# Fitting a nanobody to a DUF2141 protein

A glutamine sits on a beta strand of a DUF2141 domain-containing protein from the Bacteroidota/Chlorobiota group, with two isoleucines and an aspartate nearby and a loop bearing a phenylalanine and a tyrosine. This patch is the target for a 113-residue nanobody. Nothing here is measured: the structures and the effects on binding all come from computational prediction.

Target sequence: MFLALILPVTAGFAGGDSEGYSLTVEFENLRSPEGTLIVALYNKDGTIPDEKFEHYYKIGQTGIVSTKAQYTFTDLPEGTYAVSVLHDENNNGKIDKKFIVPKEGIGFSRITSIGLTNRPNFKKASFQLTGNKKITIHIIYM

Starting nanobody: QVQLVESGGGLVQPGRSLRLSCAASGYTFRPYLMAWYRQAPGKQRELVASILRSGSTRYADSVKGRFTISRDNGKNTVYLQMNSLKPEDTAVYYCNVDQRDYWGQGTQVTVSS

Folding the sequences together gives this model.
């Protein structure tokens, strides 16, 4: 007989996590309620666009209701962050075909257009987190 | 309601293996990130391993080469194969999905002579 041990569950990781901030990410320009949003948080220069999701600090997923969605990262130390998002309308979680016109939408914090003369990077997308914060990301469909 | 059910823990001698599993139910999407955490008495909960839906993995340095995370996307289930177990691996092991604040009861792993 296996005895399941119950530990008190706190939000996120125990310890210093209780003193961290939250970041709520909202989205605009979602073209459909299909699929999900994959939301990645970065805290280091040189990590965006991160097309294969290899360099994220934290990553999660949220659903879409009537073209509205949000995702909240918790227990974040004060610092510099950036967010990327993939609208995975097929719910497959891939963005490895960036150069080919993708079926999915993409977005980055603080960036409202992407092209040959405006490529995303961490510095362009980054913002300071010094308290609980809410940001809105514009989704781009190419 | 999301439920996470961990299983496969037990008492084993050093050098032996265990395989943990965790099924996620009531979650409306296929999880993108699945992960194992552990918490030893008097310590903070720490990440052990994580795996993306694509199969890409990350491991804590203390378990690299000994533990292997895997997942079955059709069953929303994540596994942890733990080889060459050491007393310092003794902890309650928890799974997590998409870094959400949903936690199960965990499964106890005890490595002792």
């Amino acid at each position: 007989m296996f005895l399941a041990l119950i530990l008190p569950v706190t939000a996120g990781f125990a310890g210093g996590d209780s003193e961290g901030y939250s970041l709520t990410v909202e989205f605009e320009n979602l073209r459909s309620p299909e699929g999900t949003l994959i939301v990645a948080l970065y805290n280091k220069d040189g990590t965006i666009p991160d097309e294969k999701f290899e360099h994220y600090y934290k990553i999660g997923q949220t659903g879409i209701v009537s073209t509205k969605a949000q995702y909240t990262f918790t227990d974040l130390p004060e610092g510099t962050y950036a967010v990327s998002v993939l609208h995975d309308e097929n719910n497959n979680g891939k963005i490895d075909k960036k150069f080919i016109v993708p079926k999915e939408g993409i977005g980055f914090s603080r960036i409202t257009s992407i092209g040959l003369t405006n490529r995303p990077n961490f510095k362009k997308a980054s913002f300071q987190l010094t308290g609980n914060k809410k940001i809105t990301i514009h989704i781009i469909y190419m | 309601q999301v439920q996470l059910v961990e299983s496969g823990g037990g008492l084993v001698q050093p050098g032996r293996s265990l395989r943990l599993s965790c099924a996620a139910s009531g979650y409306t999407f296929r999880p993108y990130l699945m992960a194992w955490y552990r918490q030893a008495p008097g310590k903070q909960r720490e990440l052990v391993a994580s795996i993306l839906r694509s199969g890409s993995t990350r491991y804590a340095d203390s378990v690299k080469g000994r533990f292997t995370i895997s997942r079955d996307n059709g069953k929303n289930t994540v596994y942890l194969q733990m080889n060459s177990l050491k007393p310092e691996d003794t902890a309650v092991y928890y799974c997590n999905v998409d870094q959400r604040d949903y936690w199960g009861q965990g499964t106890q792993v005890t490595v002792s002579s």

Numbering runs sequentially along each chain, without an antibody scheme. At the start, that glutamine, target Q61, meets all three of the binder's CDR loops. Each mutant below carries one substitution and is compared with the template, the best design so far.

1. What does Y32F do in the binder's CDR1? Predicted binding is essentially unchanged, and the template stays. The tyrosine rests against target I38, I59 and Q61. Phenylalanine keeps all three and adds target F53 as the pose shifts, which suggests that the ring matters more than the hydroxyl on this largely hydrophobic patch.

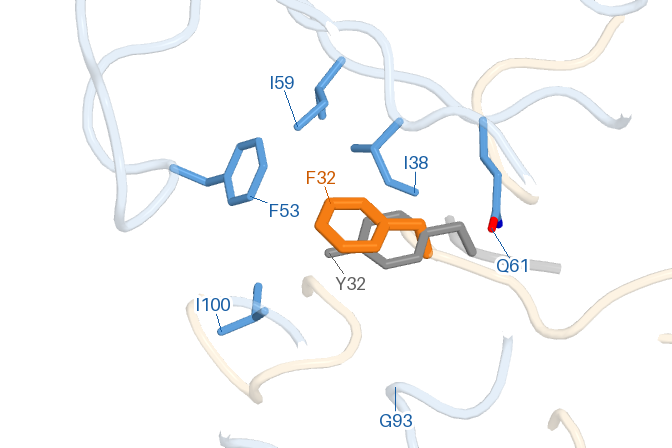
Y32F, with the old side chain in gray, the new one in orange and target residues including I38, F53, I59 and Q61 in blue. In every panel, a dashed line is a polar contact in that particular model; only those that persist from model to model count as bonds in the text.

2. How does Y32W fare at the same position? It comes out behind in the prediction. Tryptophan keeps target I38 and I59 and reaches F53 and G93, but leaves Q61. The binder shifts, bringing its L52 against target F53 and breaking the backbone hydrogen bond from its D98 to target Y71. The larger ring may fit only by displacing its neighbors.

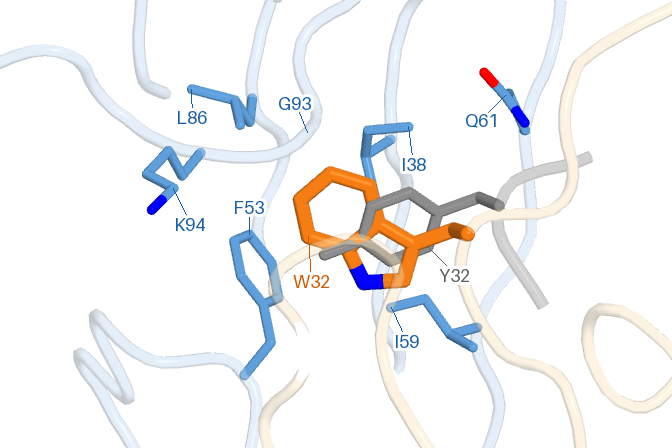
Y32W with target I38, F53, I59, Q61 and G93.

3. What happens with R53K in CDR2? Predicted affinity falls. The arginine forms both a salt bridge with target D88 and a hydrogen bond to target Q61. Lysine keeps the bridge and touches target G93, but loses the hydrogen bond, and the shifted pose trades contacts elsewhere. Arginine's broad guanidinium group is probably better able to serve two partners at once.

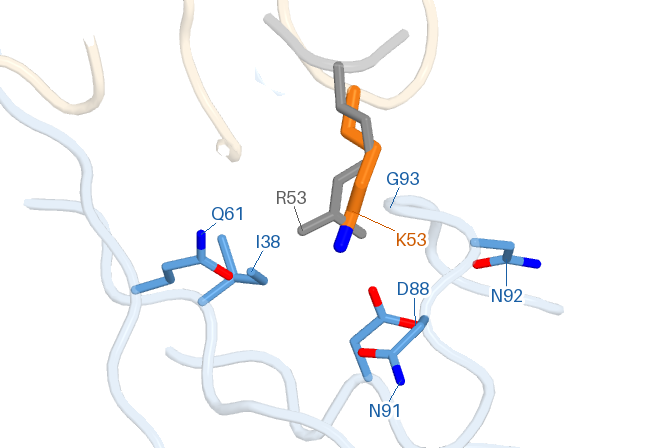
R53K with target Q61, D88 and G93.

4. And F29K, in CDR1? Predicted binding is sharply reduced. The phenylalanine lies across target T36, Q61, T62 and G63, whereas the lysine mutant cannot be placed reliably on the target. A long, charged side chain may be costly on this uncharged surface, though there are no new contacts to confirm it.

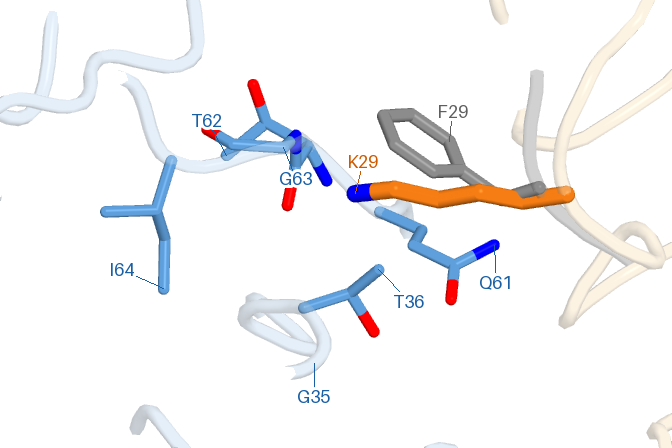
F29K laid onto the template's pose, with target T36, Q61, T62 and G63.

5. What is the effect of S50W in CDR2? The mutant comes out far behind in the prediction. The serine makes no consistent contact with the target, yet tryptophan leaves the complex without a dependable arrangement. Lost contacts cannot explain this, and there may simply be too little room for so large a ring.

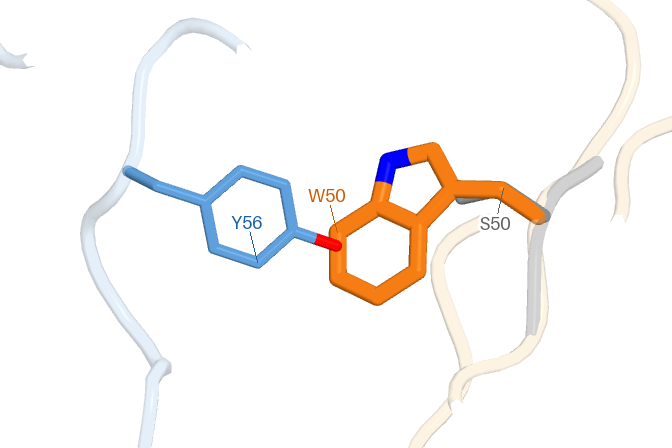
S50W laid onto the template's pose, with target Y56.

6. Where does R58V, also in CDR2, leave the design? Predicted affinity falls steeply. The arginine donates hydrogen bonds to the backbone of target E54 and Y56 and leans on Y56. Valine's short side chain has no donor, and the mutant finds no convincing binding position, so the arginine appears to anchor the binder to this loop.

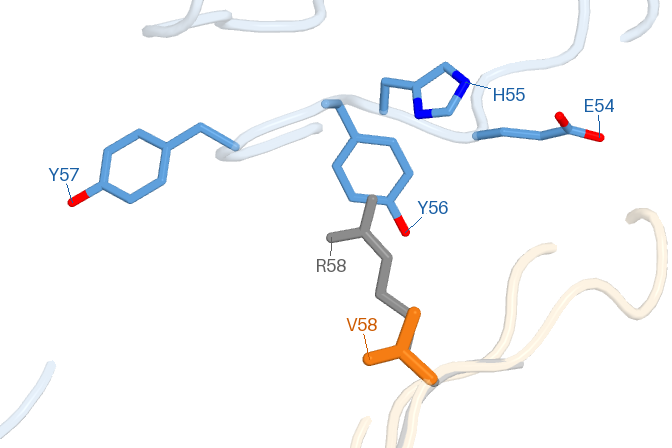
R58V laid onto the template's pose, with target E54, H55 and Y56.

7. What about F29N in CDR1? It finishes about level in the prediction and is not kept. The pose shifts, and of phenylalanine's partners the asparagine retains only target T36. The ring therefore seems dispensable, and the trouble with F29K more likely lies in lysine's charge or length.

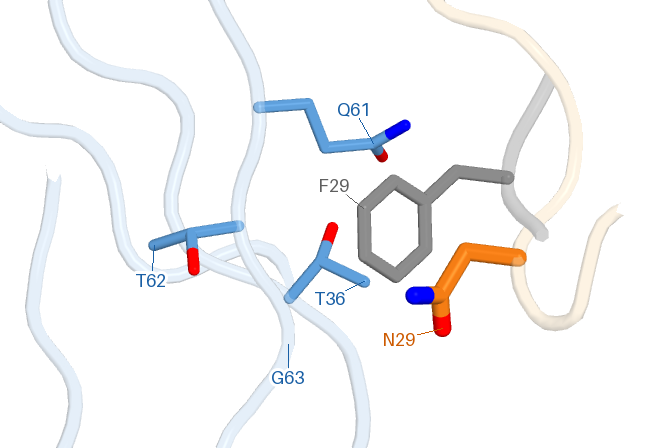
F29N with target T36, Q61, T62 and G63.

8. How does the neighboring substitution R30N turn out? Predicted binding is improved, and this mutant becomes the template. Both residues hydrogen-bond to target Q61 through their own backbone, so the contacts do not explain the gain. The pose does shift, and the shorter, neutral side chain may let CDR1 settle differently.

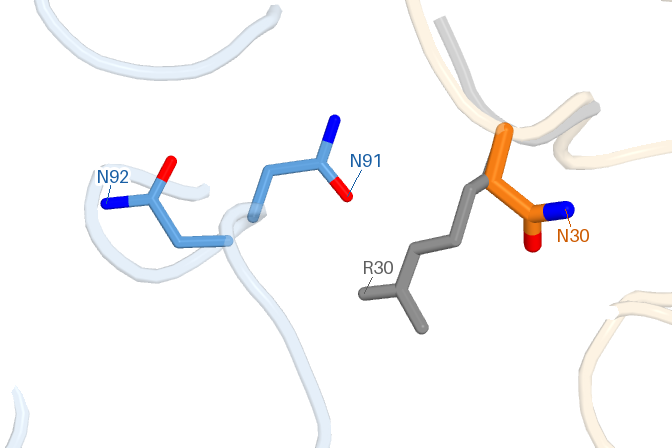
R30N with target N91 and N92.

9. What does Y32F do with N30 in place? Predicted affinity rises, and the template now carries both substitutions. The ring keeps target I38 and I59 and exchanges Q61 for F53, giving it wholly hydrophobic partners that plausibly suit phenylalanine. The gain comes even though binder L52 and D98 stop resting on target Y56 and Q61, respectively, and binder R58 loses its hydrogen bond to the Y56 backbone. Y32F is neutral in the starting design, so a substitution's value can depend on its neighbors.

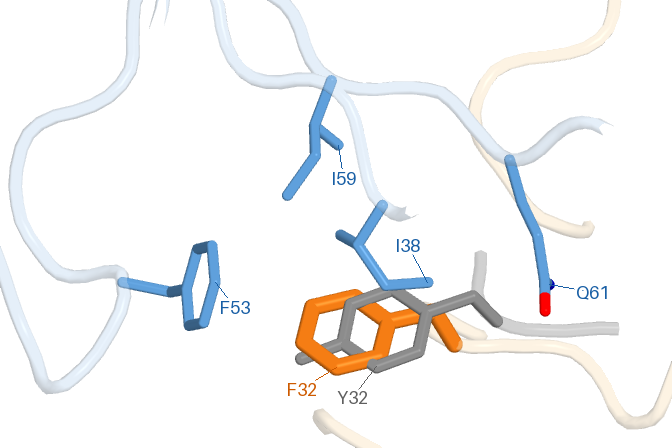
Y32F with target I38, F53, I59 and Q61.

10. What comes of S56I in CDR2? It lands behind the template in the prediction. The serine has no lasting target contact, while isoleucine reaches target F53. The binder shifts and picks up other contacts, including a hydrogen bond from its S50 to target Y56, but its F29 lifts away from target T36, Q61 and T62. The rearrangement may cost more than the new hydrophobic contact earns.

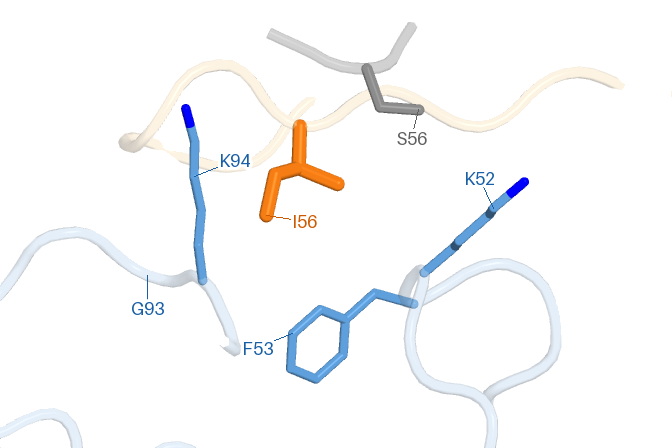
S56I with target K52, F53, G93 and K94.

11. How does CDR2 take R53I? Predicted binding is reduced. The salt bridge to target D88 and the hydrogen bond to Q61 both disappear, and isoleucine only grazes target G93. Binder F29 also loses target G63. A short hydrocarbon seems to offer little to this polar part of the site.

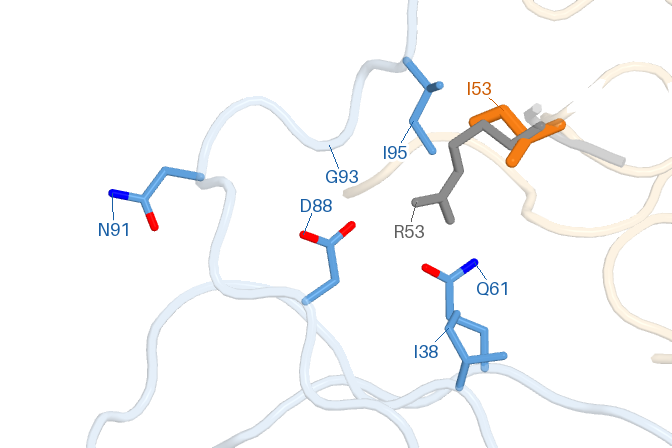
R53I with target Q61, D88 and G93.

12. What follows from R58K in the same loop? Predicted affinity falls. In this template, the arginine lies against target E54 and hydrogen-bonds to its backbone, whereas lysine merely brushes target E54 and Y56. Since the positive charge is preserved, arginine's reach and hydrogen-bonding geometry are probably what count.

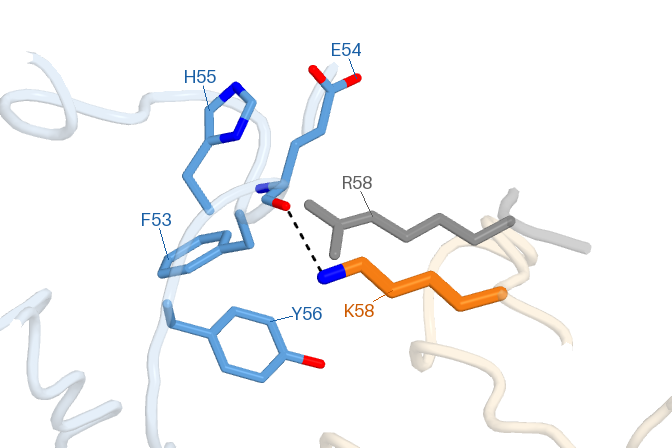
R58K with target E54, H55 and Y56.

13. How does R53W compare with the template? It comes out far behind in the prediction. Tryptophan gives up the bonds to target Q61 and D88 and settles against target F99. The shifted binder regains some contacts with target Y56 and Q61, but its Q99 loses a hydrogen bond to the backbone of target I59. Bulk probably compounds the loss of the polar bonds.

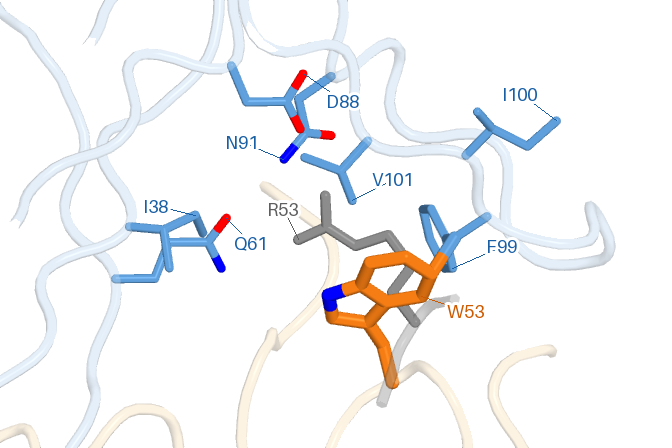
R53W with target Q61, D88 and F99.

14. What does Q99Y do in CDR3? Predicted binding is reduced. The glutamine touches target I59 and hydrogen-bonds to its backbone, while tyrosine lies against target K58 and I59 without that bond. Elsewhere, contacts with target Y56 return and binder F32 meets target Q61, but binder F29 loses target Q61 and T62. The added packing apparently does not make up for these losses.

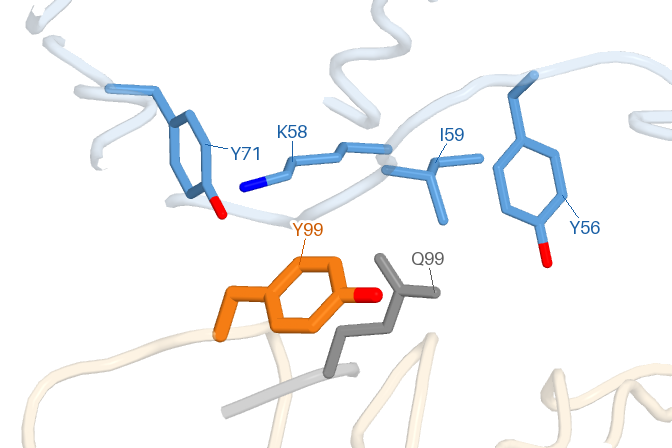
Q99Y with target Y56, K58 and I59.

15. And L52W, in CDR2? Predicted affinity falls a long way. The leucine sits against target F53, but with tryptophan no trustworthy model of the complex emerges. Crowding against the target loop is a plausible cause, though no contacts are available to show it.

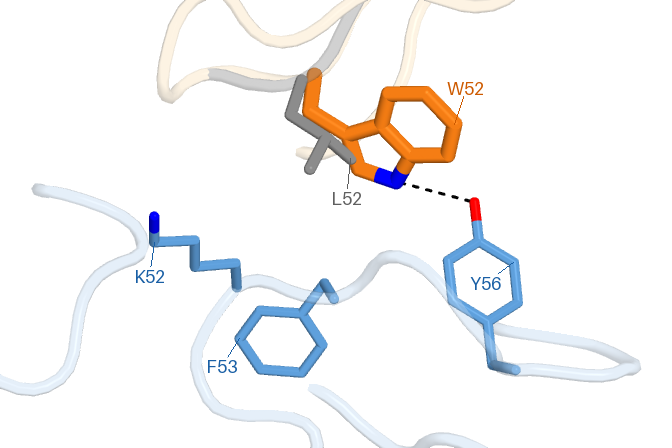
L52W laid onto the template's pose, with target K52, F53 and Y56.

The best design overall carries R30N and Y32F, both in CDR1. It comes out far ahead of the starting nanobody in the prediction, and its interface is modelled with moderate confidence.

Final nanobody: QVQLVESGGGLVQPGRSLRLSCAASGYTFNPFLMAWYRQAPGKQRELVASILRSGSTRYADSVKGRFTISRDNGKNTVYLQMNSLKPEDTAVYYCNVDQRDYWGQGTQVTVSS

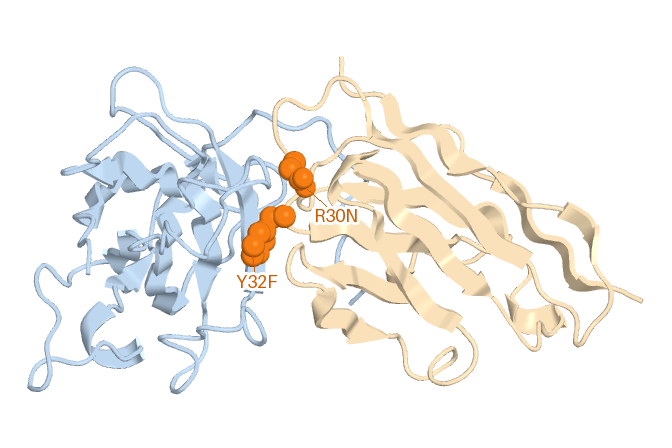
The final complex, with the target in pale blue, the binder in pale orange and the side chains changed by R30N and Y32F as orange spheres.

For this target, the predictions favor a compact hydrophobic center surrounded by well-placed polar bonds. At the center, binder F32 meets target I38, F53 and I59, supported by binder L33 on I59 and L52 on F53. Phenylalanine is preferred at 32 once asparagine occupies 30, a position that bonds to target Q61 through its backbone. Binder F29 covers target T36 and Q61 to G63, although asparagine does about as well there in the starting design.

Around that center, the predictions favor arginine at binder 53, bridging target Q61 and D88, and arginine at binder 58, holding the backbone of target E54. Even lysine falls short at both. In CDR3, glutamine at 99 is preferred to tyrosine and bonds to the backbone of target I59, while D98, which is not varied, adds a hydrogen bond to target Q61.

The predictions argue against tryptophan at binder 32, 50, 52 or 53, lysine at 29, isoleucine at 56, and trading the hydrogen bonds at 53, 58 or 99 for hydrophobic surface.